Scientist: Which surface of the target, the small nuclear ribonucleoprotein Sm D2, does this 63-residue minibinder cover?

The target sequence is: MSRPMDEDTNQGGKNEEEEFNTGPLSVLMMSVKNNTQVLINCRNNKKLLGRVRAFDRHCNMVLENVREMWTEVPKTGKGKKKAQPVNKDRFISKMFLRGDSVIIVLRNPK

The starting binder is: SFEEFKRKLKGILKNRFKDFKSRLSKADQREIRRILKEHDNAKNEEEVFGYVEQTMDIIKKVQ

In silico complex, binder last:
């Protein structure tokens, strides 16, 4: 929940608009409205850069044109030398992201 | 499971529709209801994502 649980709201529409105008849900709403990218840090140490097509109050979301990014350290570096981290990415045209996988949602700086 | 996926995505769309229904034309409301019905018949994730896109393209007009 991106806002205090003790809100005095029993009007679903009004409270959802306030909830969607502040906090992390506002970032998702702006992405849907403006077709802009968001950056999402996920619990599996991956970052997702993509556009939100639909979402709910639990941050379950449908994303499009996603760049999934992560870093790997090769386990079998050559000889005894430490392997350097390697940045990896892949593109996913459409995906569903469970809200419980989301650590933080950031708007793209632009 | 695929059926759980369909149900979750339909729920998301229904909540978005509920939030903006009063701003939508009657024609757009009927079209969204038609799309949500077809969503129940989706056979794979690509079809489900297609219905999400169709529904949200209508809702975005009044968001």
């Amino acid at each position: 929940m991106s806002r205090p649980m003790d809100e005095d709201t029993n009007q679903g529409g009004k409270n959802e608009e306030e909830e969607f105008n502040t906090g992390p849900l506002s970032v998702l709403m702006m992405s849907v409205k403006n077709n802009t990218q968001v950056l999402i840090n996920c619990r599996n140490n991956k970052k997702l850069l993509g556009r939100v097509r639909a979402f709910d109050r639990h941050c379950n979301m449908v994303l499009e044109n996603v760049r999934e990014m992560w870093t790997e350290v090769p386990k079998t570096g050559k000889g005894k030398k430490k392997a350097q981290p390697v940045n990896k990415d892949r593109f996913i045209s459409k995906m569903f992201l469970r809200g419980d996988s989301v650590i933080i949602v950031l708007r793209n700086p632009k | 499971s695929f059926e759980e996926f369909k149900r979750k995505l339909k729920g998301i769309l229904k909540n978005r529709f509920k939030d903006f229904k009063s701003r939508l034309s009657k024609a757009d409301q009927r079209e969204i209801r038609r799309i949500l019905k077809e969503h129940d018949n989706a056979k794979n994730e690509e079809e489900v994502f297609g219905y999400v896109e169709q529904t949200m393209d209508i809702i975005k007009k009044v968001q």

Colleague: The binder's first and third helices lie across target strands bearing Ala54, Phe55, Val62 and Phe96. Charged residues, including Asp56 and Lys94, border this hydrophobic patch, and a target helix carrying Met29, Val32 and Lys33 meets the binder's C-terminal end. Every structure and binding outcome here is computed, with no measurement behind it.

Scientist: Taking the start as our working design, what does leucine in place of Phe49, in helix 3, do?

Colleague: The mutant is predicted to bind worse. Phe49 rests against the target's Val62, Lys94 and Met95, and with leucine the binder cannot be placed reliably. Leucine is still hydrophobic, so the ring's size and flat shape may matter.

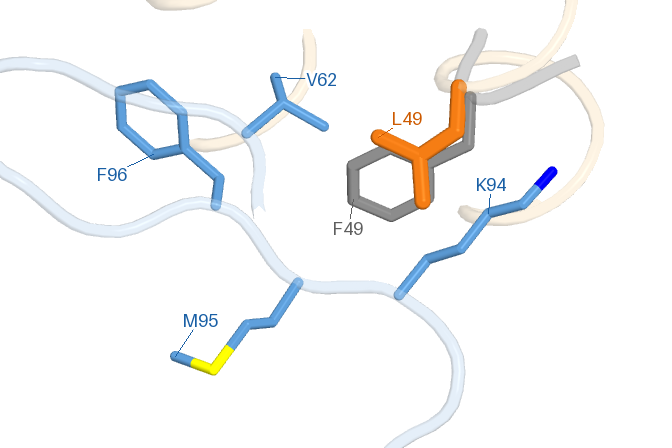
Leucine (orange) in place of Phe49 (gray), with target Val62, Lys94, Met95 and Phe96 (blue). These views use one predicted model apiece and draw its polar contacts as dashes; some don't hold up in repeat predictions, and the text doesn't count them.

Scientist: What about arginine in place of Asp19, in helix 1, with histidine in place of Phe49?

Colleague: Predicted binding is reduced. Asp19 sits near the like-charged target Glu16, which arginine could suit, but histidine brings polarity to a hydrophobic contact. The mutant's position is uncertain, and the two effects cannot be separated.

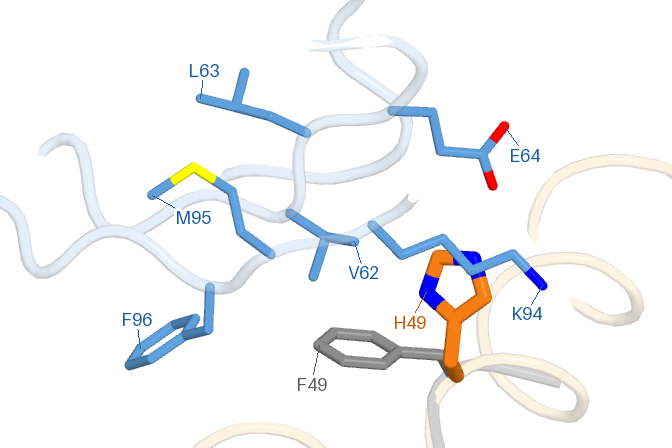
Histidine in place of Phe49, overlaid on the earlier pose, near target Val62, Lys94 and Met95.

Scientist: And tyrosine in place of Leu9, in helix 1?

Colleague: The modelled interface deteriorates. Leu9 nestles against target Val62 and Phe96, whereas the mutant has no dependable placement. There may be too little room for a ring and its hydroxyl.

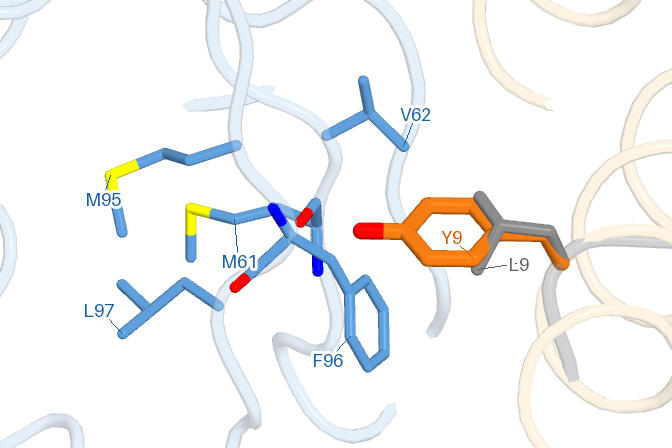
Tyrosine in place of Leu9, overlaid on the earlier pose, near target Val62 and Phe96.

Scientist: How does leucine in place of Phe49 fare alongside arginine in place of Lys60, also in helix 3?

Colleague: The pair is expected to reduce affinity. Lys60 touches target Val32 near the positive Arg53, and arginine keeps that like charge. No clear arrangement emerges, so arginine does not rescue the leucine change.

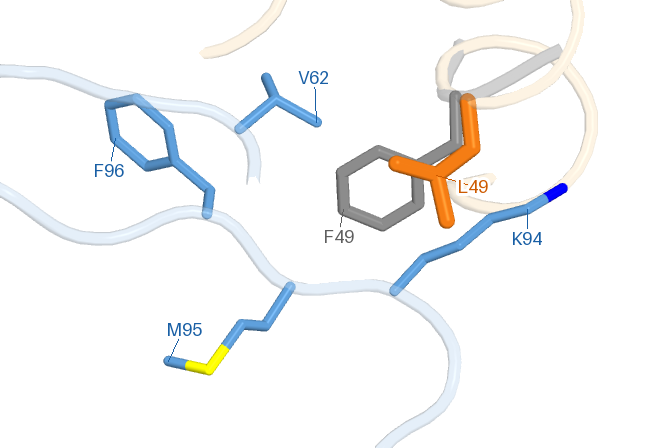
Leucine in place of Phe49, overlaid on the earlier pose, beside target Val62, Lys94 and Met95.

Scientist: What happens with phenylalanine in place of Arg16, in helix 1?

Colleague: It is predicted to bind worse. Arg16 leans on the target's Phe20, and although two aromatic rings might pair, the mutant's placement is unresolved. Arginine's flexibility or polar tip may be needed.

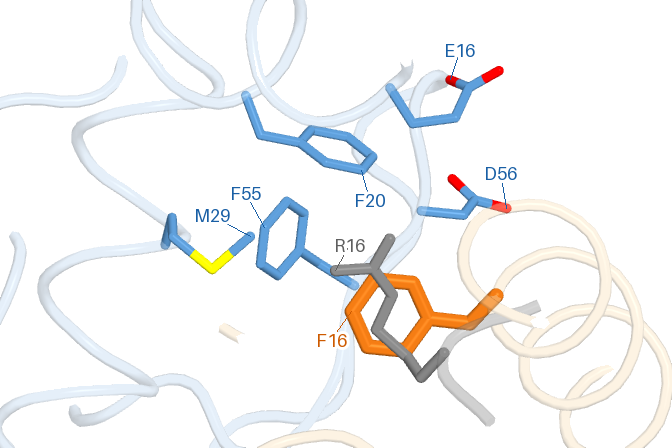
Phenylalanine in place of Arg16, with target Phe20, Phe55 and Asp56.

Scientist: And glutamate in place of Phe5, in helix 1, plus histidine in place of Glu53, in helix 3?

Colleague: Predicted binding is reduced. Phe5 contacts target Phe96, and Glu53 forms a salt bridge with target Lys94. Giving up either interaction could explain why the mutant lacks a trustworthy pose.

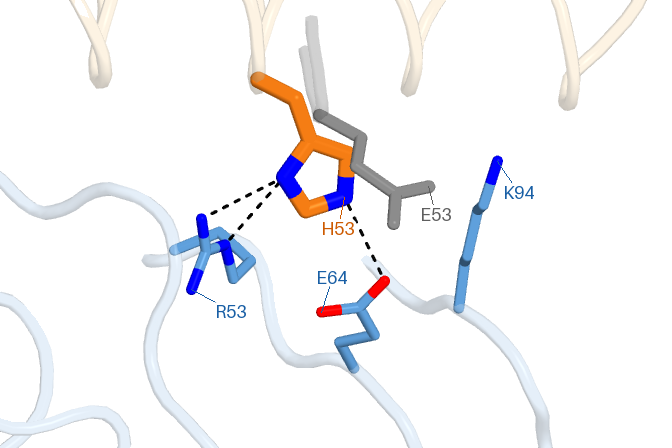
Histidine in place of Glu53, with target Arg53, Glu64 and Lys94.

Scientist: What of isoleucine in place of Asp19, with glutamate in place of Gln63 at the binder's tail?

Colleague: The modelled interface deteriorates. Removing a negative charge near target Glu16 and adding one beside target Lys33, which Gln63 touches, both look reasonable. Yet the binder's position becomes uncertain, and the old contacts do not explain why.

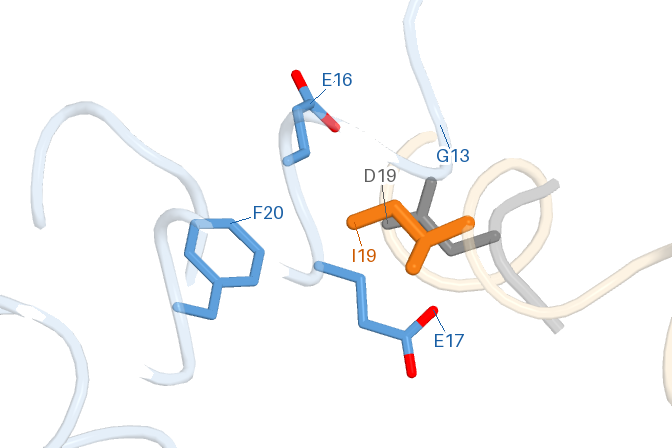
Isoleucine in place of Asp19, with target Glu16, Glu17 and Phe20.

Scientist: What does valine in place of Leu9 do?

Colleague: Predicted binding is improved, and this becomes the working design. Valine keeps the contact with target Val62 but lets go of Phe96. Binder Ile12 now reaches target Met61, and binder Asn15 hydrogen-bonds to target Asp56, though helix 3 loses some packing. The shorter side chain may let helix 1 settle more snugly.

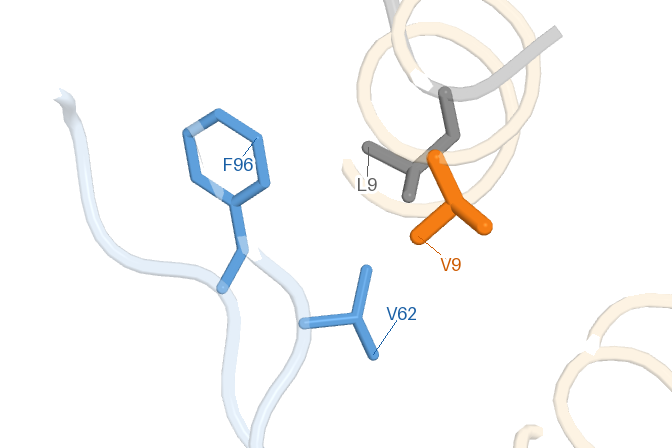
Valine in place of Leu9, with target Val62 and Phe96.

Scientist: How about glutamine in place of Glu45, in helix 3, and leucine in place of Gln63?

Colleague: The modelled interface improves greatly, and both changes are carried forward. Glu45 only grazes target Lys94, and Gln45 has no lasting contact. Gln63 touches target Met29 and makes a backbone hydrogen bond to Lys33, while Leu63 lies against both. Leucine plausibly suits methionine and lysine's hydrocarbon stem, though this mutant does not isolate its share.

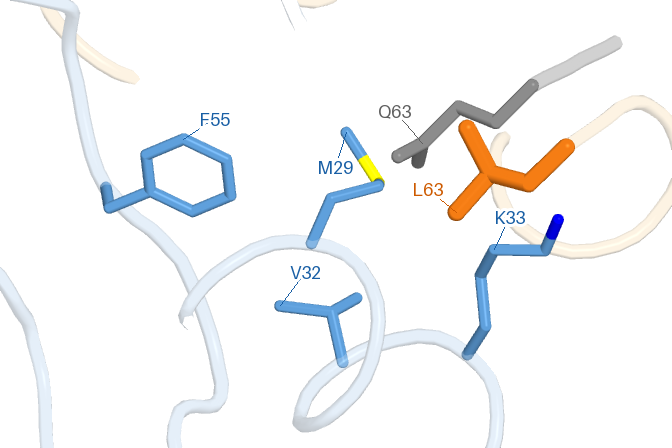
Leucine in place of Gln63, with target Met29, Val32, Lys33 and Phe55.

Scientist: And aspartate in place of the binder's Phe20, in helix 1, with glutamate back in place of Gln45?

Colleague: Together they are expected to enhance affinity, and both enter the working design. Aspartate gives up the ring's contacts with target Glu16 and Met29, and Glu45 just brushes target Lys94. The binder shifts, bringing its Phe5, Val9 and Ile12 against target Met95, Val62 and Met61, respectively. That reseating may outweigh the contacts lost.

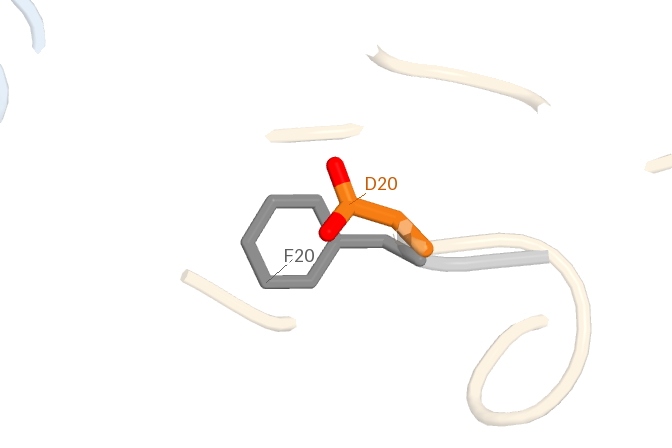
Aspartate in place of binder Phe20, with the old binder overlaid on the new pose and no target residue near enough to draw.

Scientist: What follows from glutamate in place of Lys8, in helix 1, and glutamine in place of the binder's Leu63?

Colleague: Predicted binding is sharply reduced. Either side chain at position 8 touches target Phe96, but the tail trades its packing and backbone hydrogen bond with target Lys33 for contact with Met29. The altered tail, the charge reversal or both could be responsible.

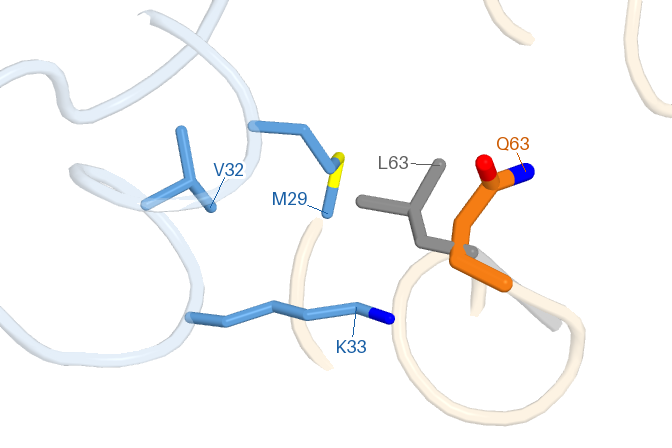
Glutamine in place of binder Leu63, with target Met29, Val32 and Lys33.

Scientist: What about tryptophan in place of both Ile12, in helix 1, and Phe49?

Colleague: That mutant is predicted to bind far worse. Ile12 fits among target Ala54, Phe55, Asn60, Met61 and Phe96, while Phe49 covers the strands around target Val62. With the tryptophans no credible placement remains, suggesting too much bulk at one or both sites.

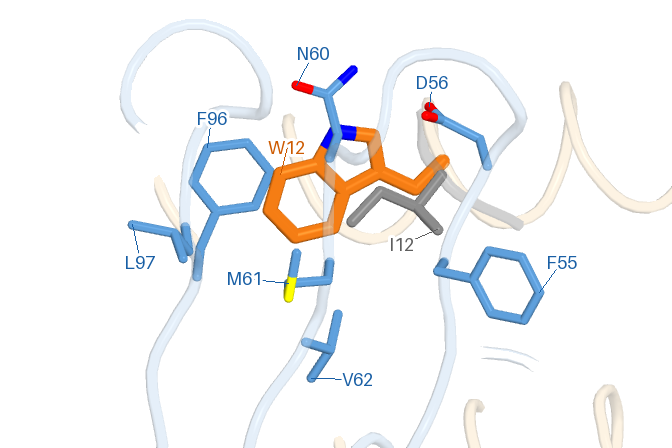
Tryptophan in place of Ile12, overlaid on the earlier pose, among target Phe55, Asn60, Met61 and Phe96.

Scientist: And methionine in place of Arg16?

Colleague: The modelled interface deteriorates markedly. Methionine preserves arginine's contact with target Phe55 and adds Asp56, while binder Phe49 loses touch with target Leu63. Packing hardly explains so large a drop. Since phenylalanine also fares poorly here, a positive charge near the acidic Asp56 may matter.

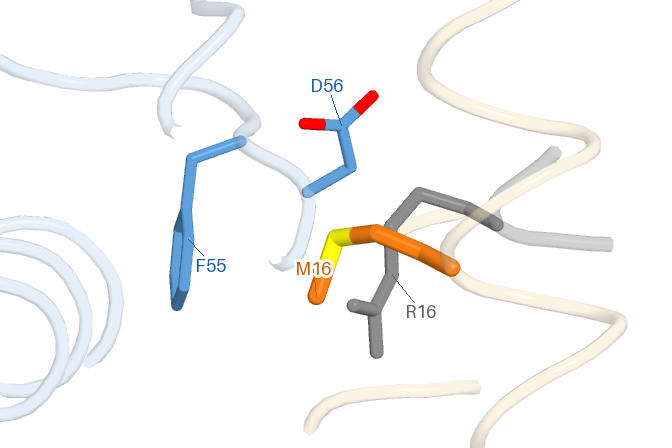
Methionine in place of Arg16, with target Phe55 and Asp56.

Scientist: How does glutamate in place of Asp19 do with glutamine in place of the binder's Leu63?

Colleague: It is expected to reduce affinity substantially. Asp19 scarcely reaches target Arg57, whereas glutamate contacts Asp56 and Arg57 and hydrogen-bonds to the latter's backbone. Gln63 touches target Met29 and Lys33 but lacks the backbone hydrogen bond. Both mutants restoring this glutamine suffer, which points toward leucine's value without proving it.

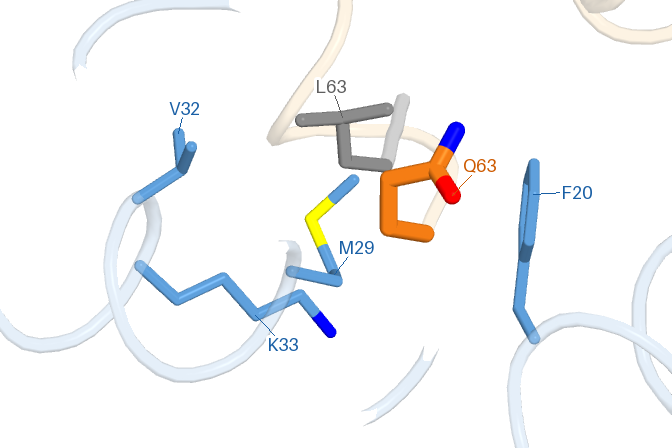
Glutamine in place of binder Leu63, with target Phe20, Met29, Val32 and Lys33.

Scientist: What about valine in place of Phe5 and asparagine in place of Asp19?

Colleague: Predicted binding is essentially unchanged, so the working design stays. Valine keeps target Phe96 but loses Met95, and asparagine hydrogen-bonds to target Glu16. In the shifted pose, binder Glu4 gains a salt bridge with target Arg98, while binder Asn15 loses its hydrogen bond to target Asp56. The gains and losses may cancel.

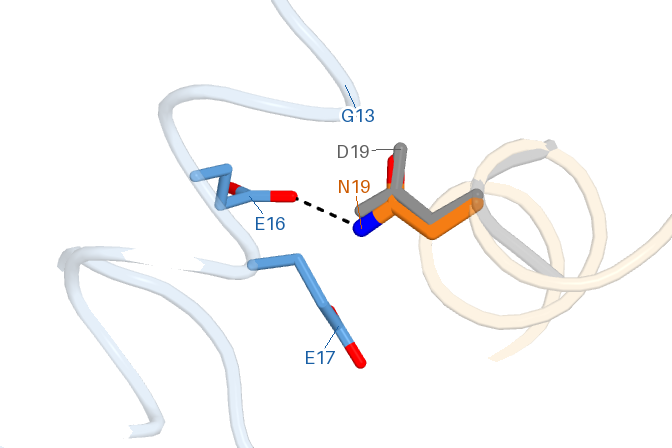
Asparagine in place of Asp19, with the old binder overlaid on the new pose, near target Gly13, Glu16 and Glu17.

Scientist: And glutamate in place of Lys8, with alanine in place of Ile12?

Colleague: The mutant is predicted to bind much worse. Glu8 stays against target Phe96 and gains a salt bridge with Arg98, but alanine retains only Phe96 among isoleucine's partners, and the binder moves. An underfilled hydrophobic site is a likely cause, although neither change appears alone.

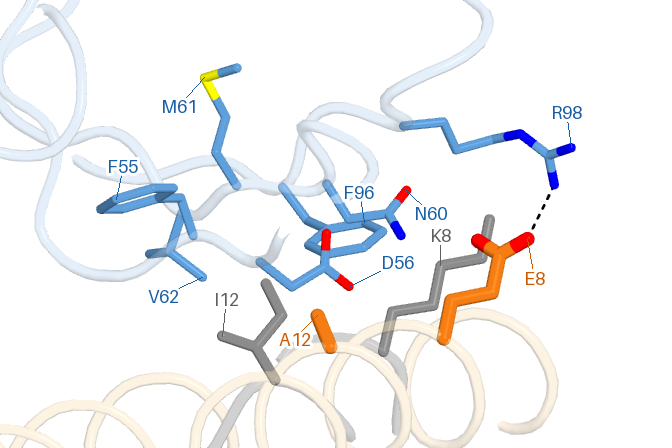
Alanine in place of Ile12 and glutamate in place of Lys8, with target Phe55, Met61, Phe96 and Arg98.

Scientist: What does tryptophan in place of both Asp19 and Val52, in helix 3, do?

Colleague: The modelled interface deteriorates severely. Trp19 spreads over target Phe20, Met29, Val32, Ala54 and Phe55, and position 52 exchanges target Arg53 for Ala54, Val62 and Lys94. However, the binder shifts, and its Phe5, Val9 and Asn15 lose earlier interactions. The large rings may win contacts at the expense of overall fit.

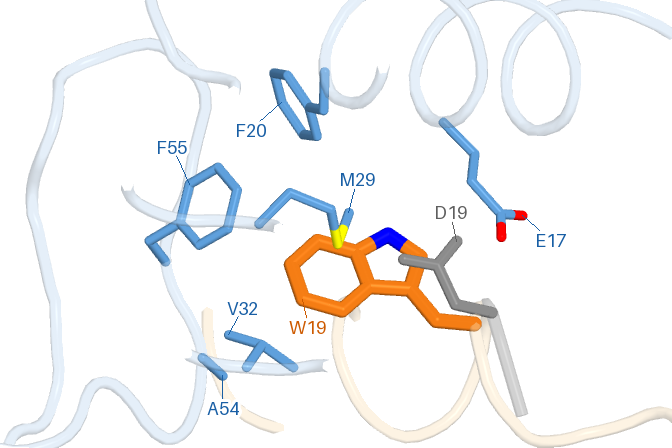
Tryptophan in place of Asp19, with the old binder overlaid on the new pose, near target Phe20, Met29 and Phe55.

Scientist: And methionine in place of Lys8, with phenylalanine in place of Asp19?

Colleague: Predicted binding is reduced. Methionine maintains contact with target Phe96, and position 19 goes from skimming target Arg57 to resting on Glu16. As the pose moves, binder Phe5, Val9 and Ile12 lose target Met95, Val62 and Met61, respectively, which may cost more than the new contacts provide.

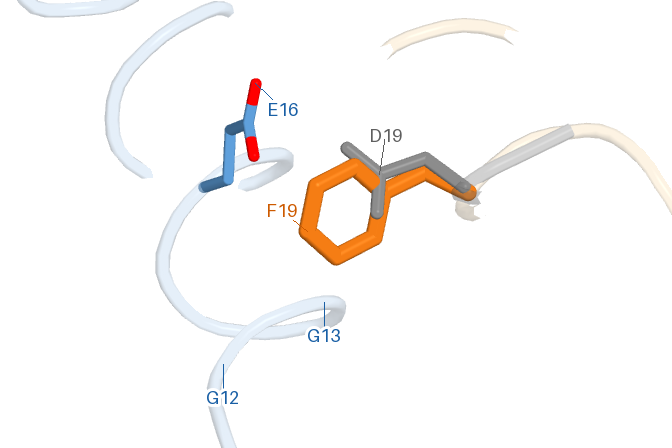
Phenylalanine in place of Asp19, with the old binder overlaid on the new pose, near target Gly12, Gly13 and Glu16.

Scientist: Which design comes out best overall?

Colleague: The one with valine in place of Leu9, aspartate in place of Phe20 and leucine in place of Gln63. It is predicted to bind far better than the start, with a confidently modelled interface.

Its sequence is: SFEEFKRKVKGILKNRFKDDKSRLSKADQREIRRILKEHDNAKNEEEVFGYVEQTMDIIKKVL

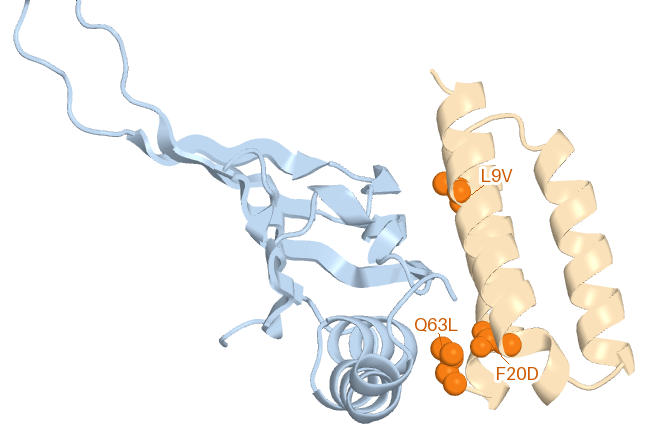
The whole final complex, with the target pale blue, the binder pale orange and side chains differing from the start as orange spheres.

Scientist: So what does this target want from a binder?

Colleague: The predictions favor hydrophobic side chains sized to fit its strands. In helix 1, that means isoleucine at 12 between target Phe55 and Phe96, and a compact valine at 9 against target Val62, with binder Phe5 and Lys8 also covering Phe96. Beside them, they favor arginine at 16, while binder Asn15 supplies a hydrogen bond to target Asp56.

In helix 3, they favor phenylalanine at 49, supported by Val52, Met56 and Lys60 against target Arg53, Ala54 and Val32. Leucine at 63 beside target Lys33 and a small polar residue at 20 also appear favorable, though both arrive in paired changes.

The predictions argue against tyrosine at 9, hydrophobic replacements at 16 and leucine at 49. With less certainty, they also discourage much larger or smaller residues at 12, and bulky additions at 19 or 52 that gain contacts while displacing the rest of the binder.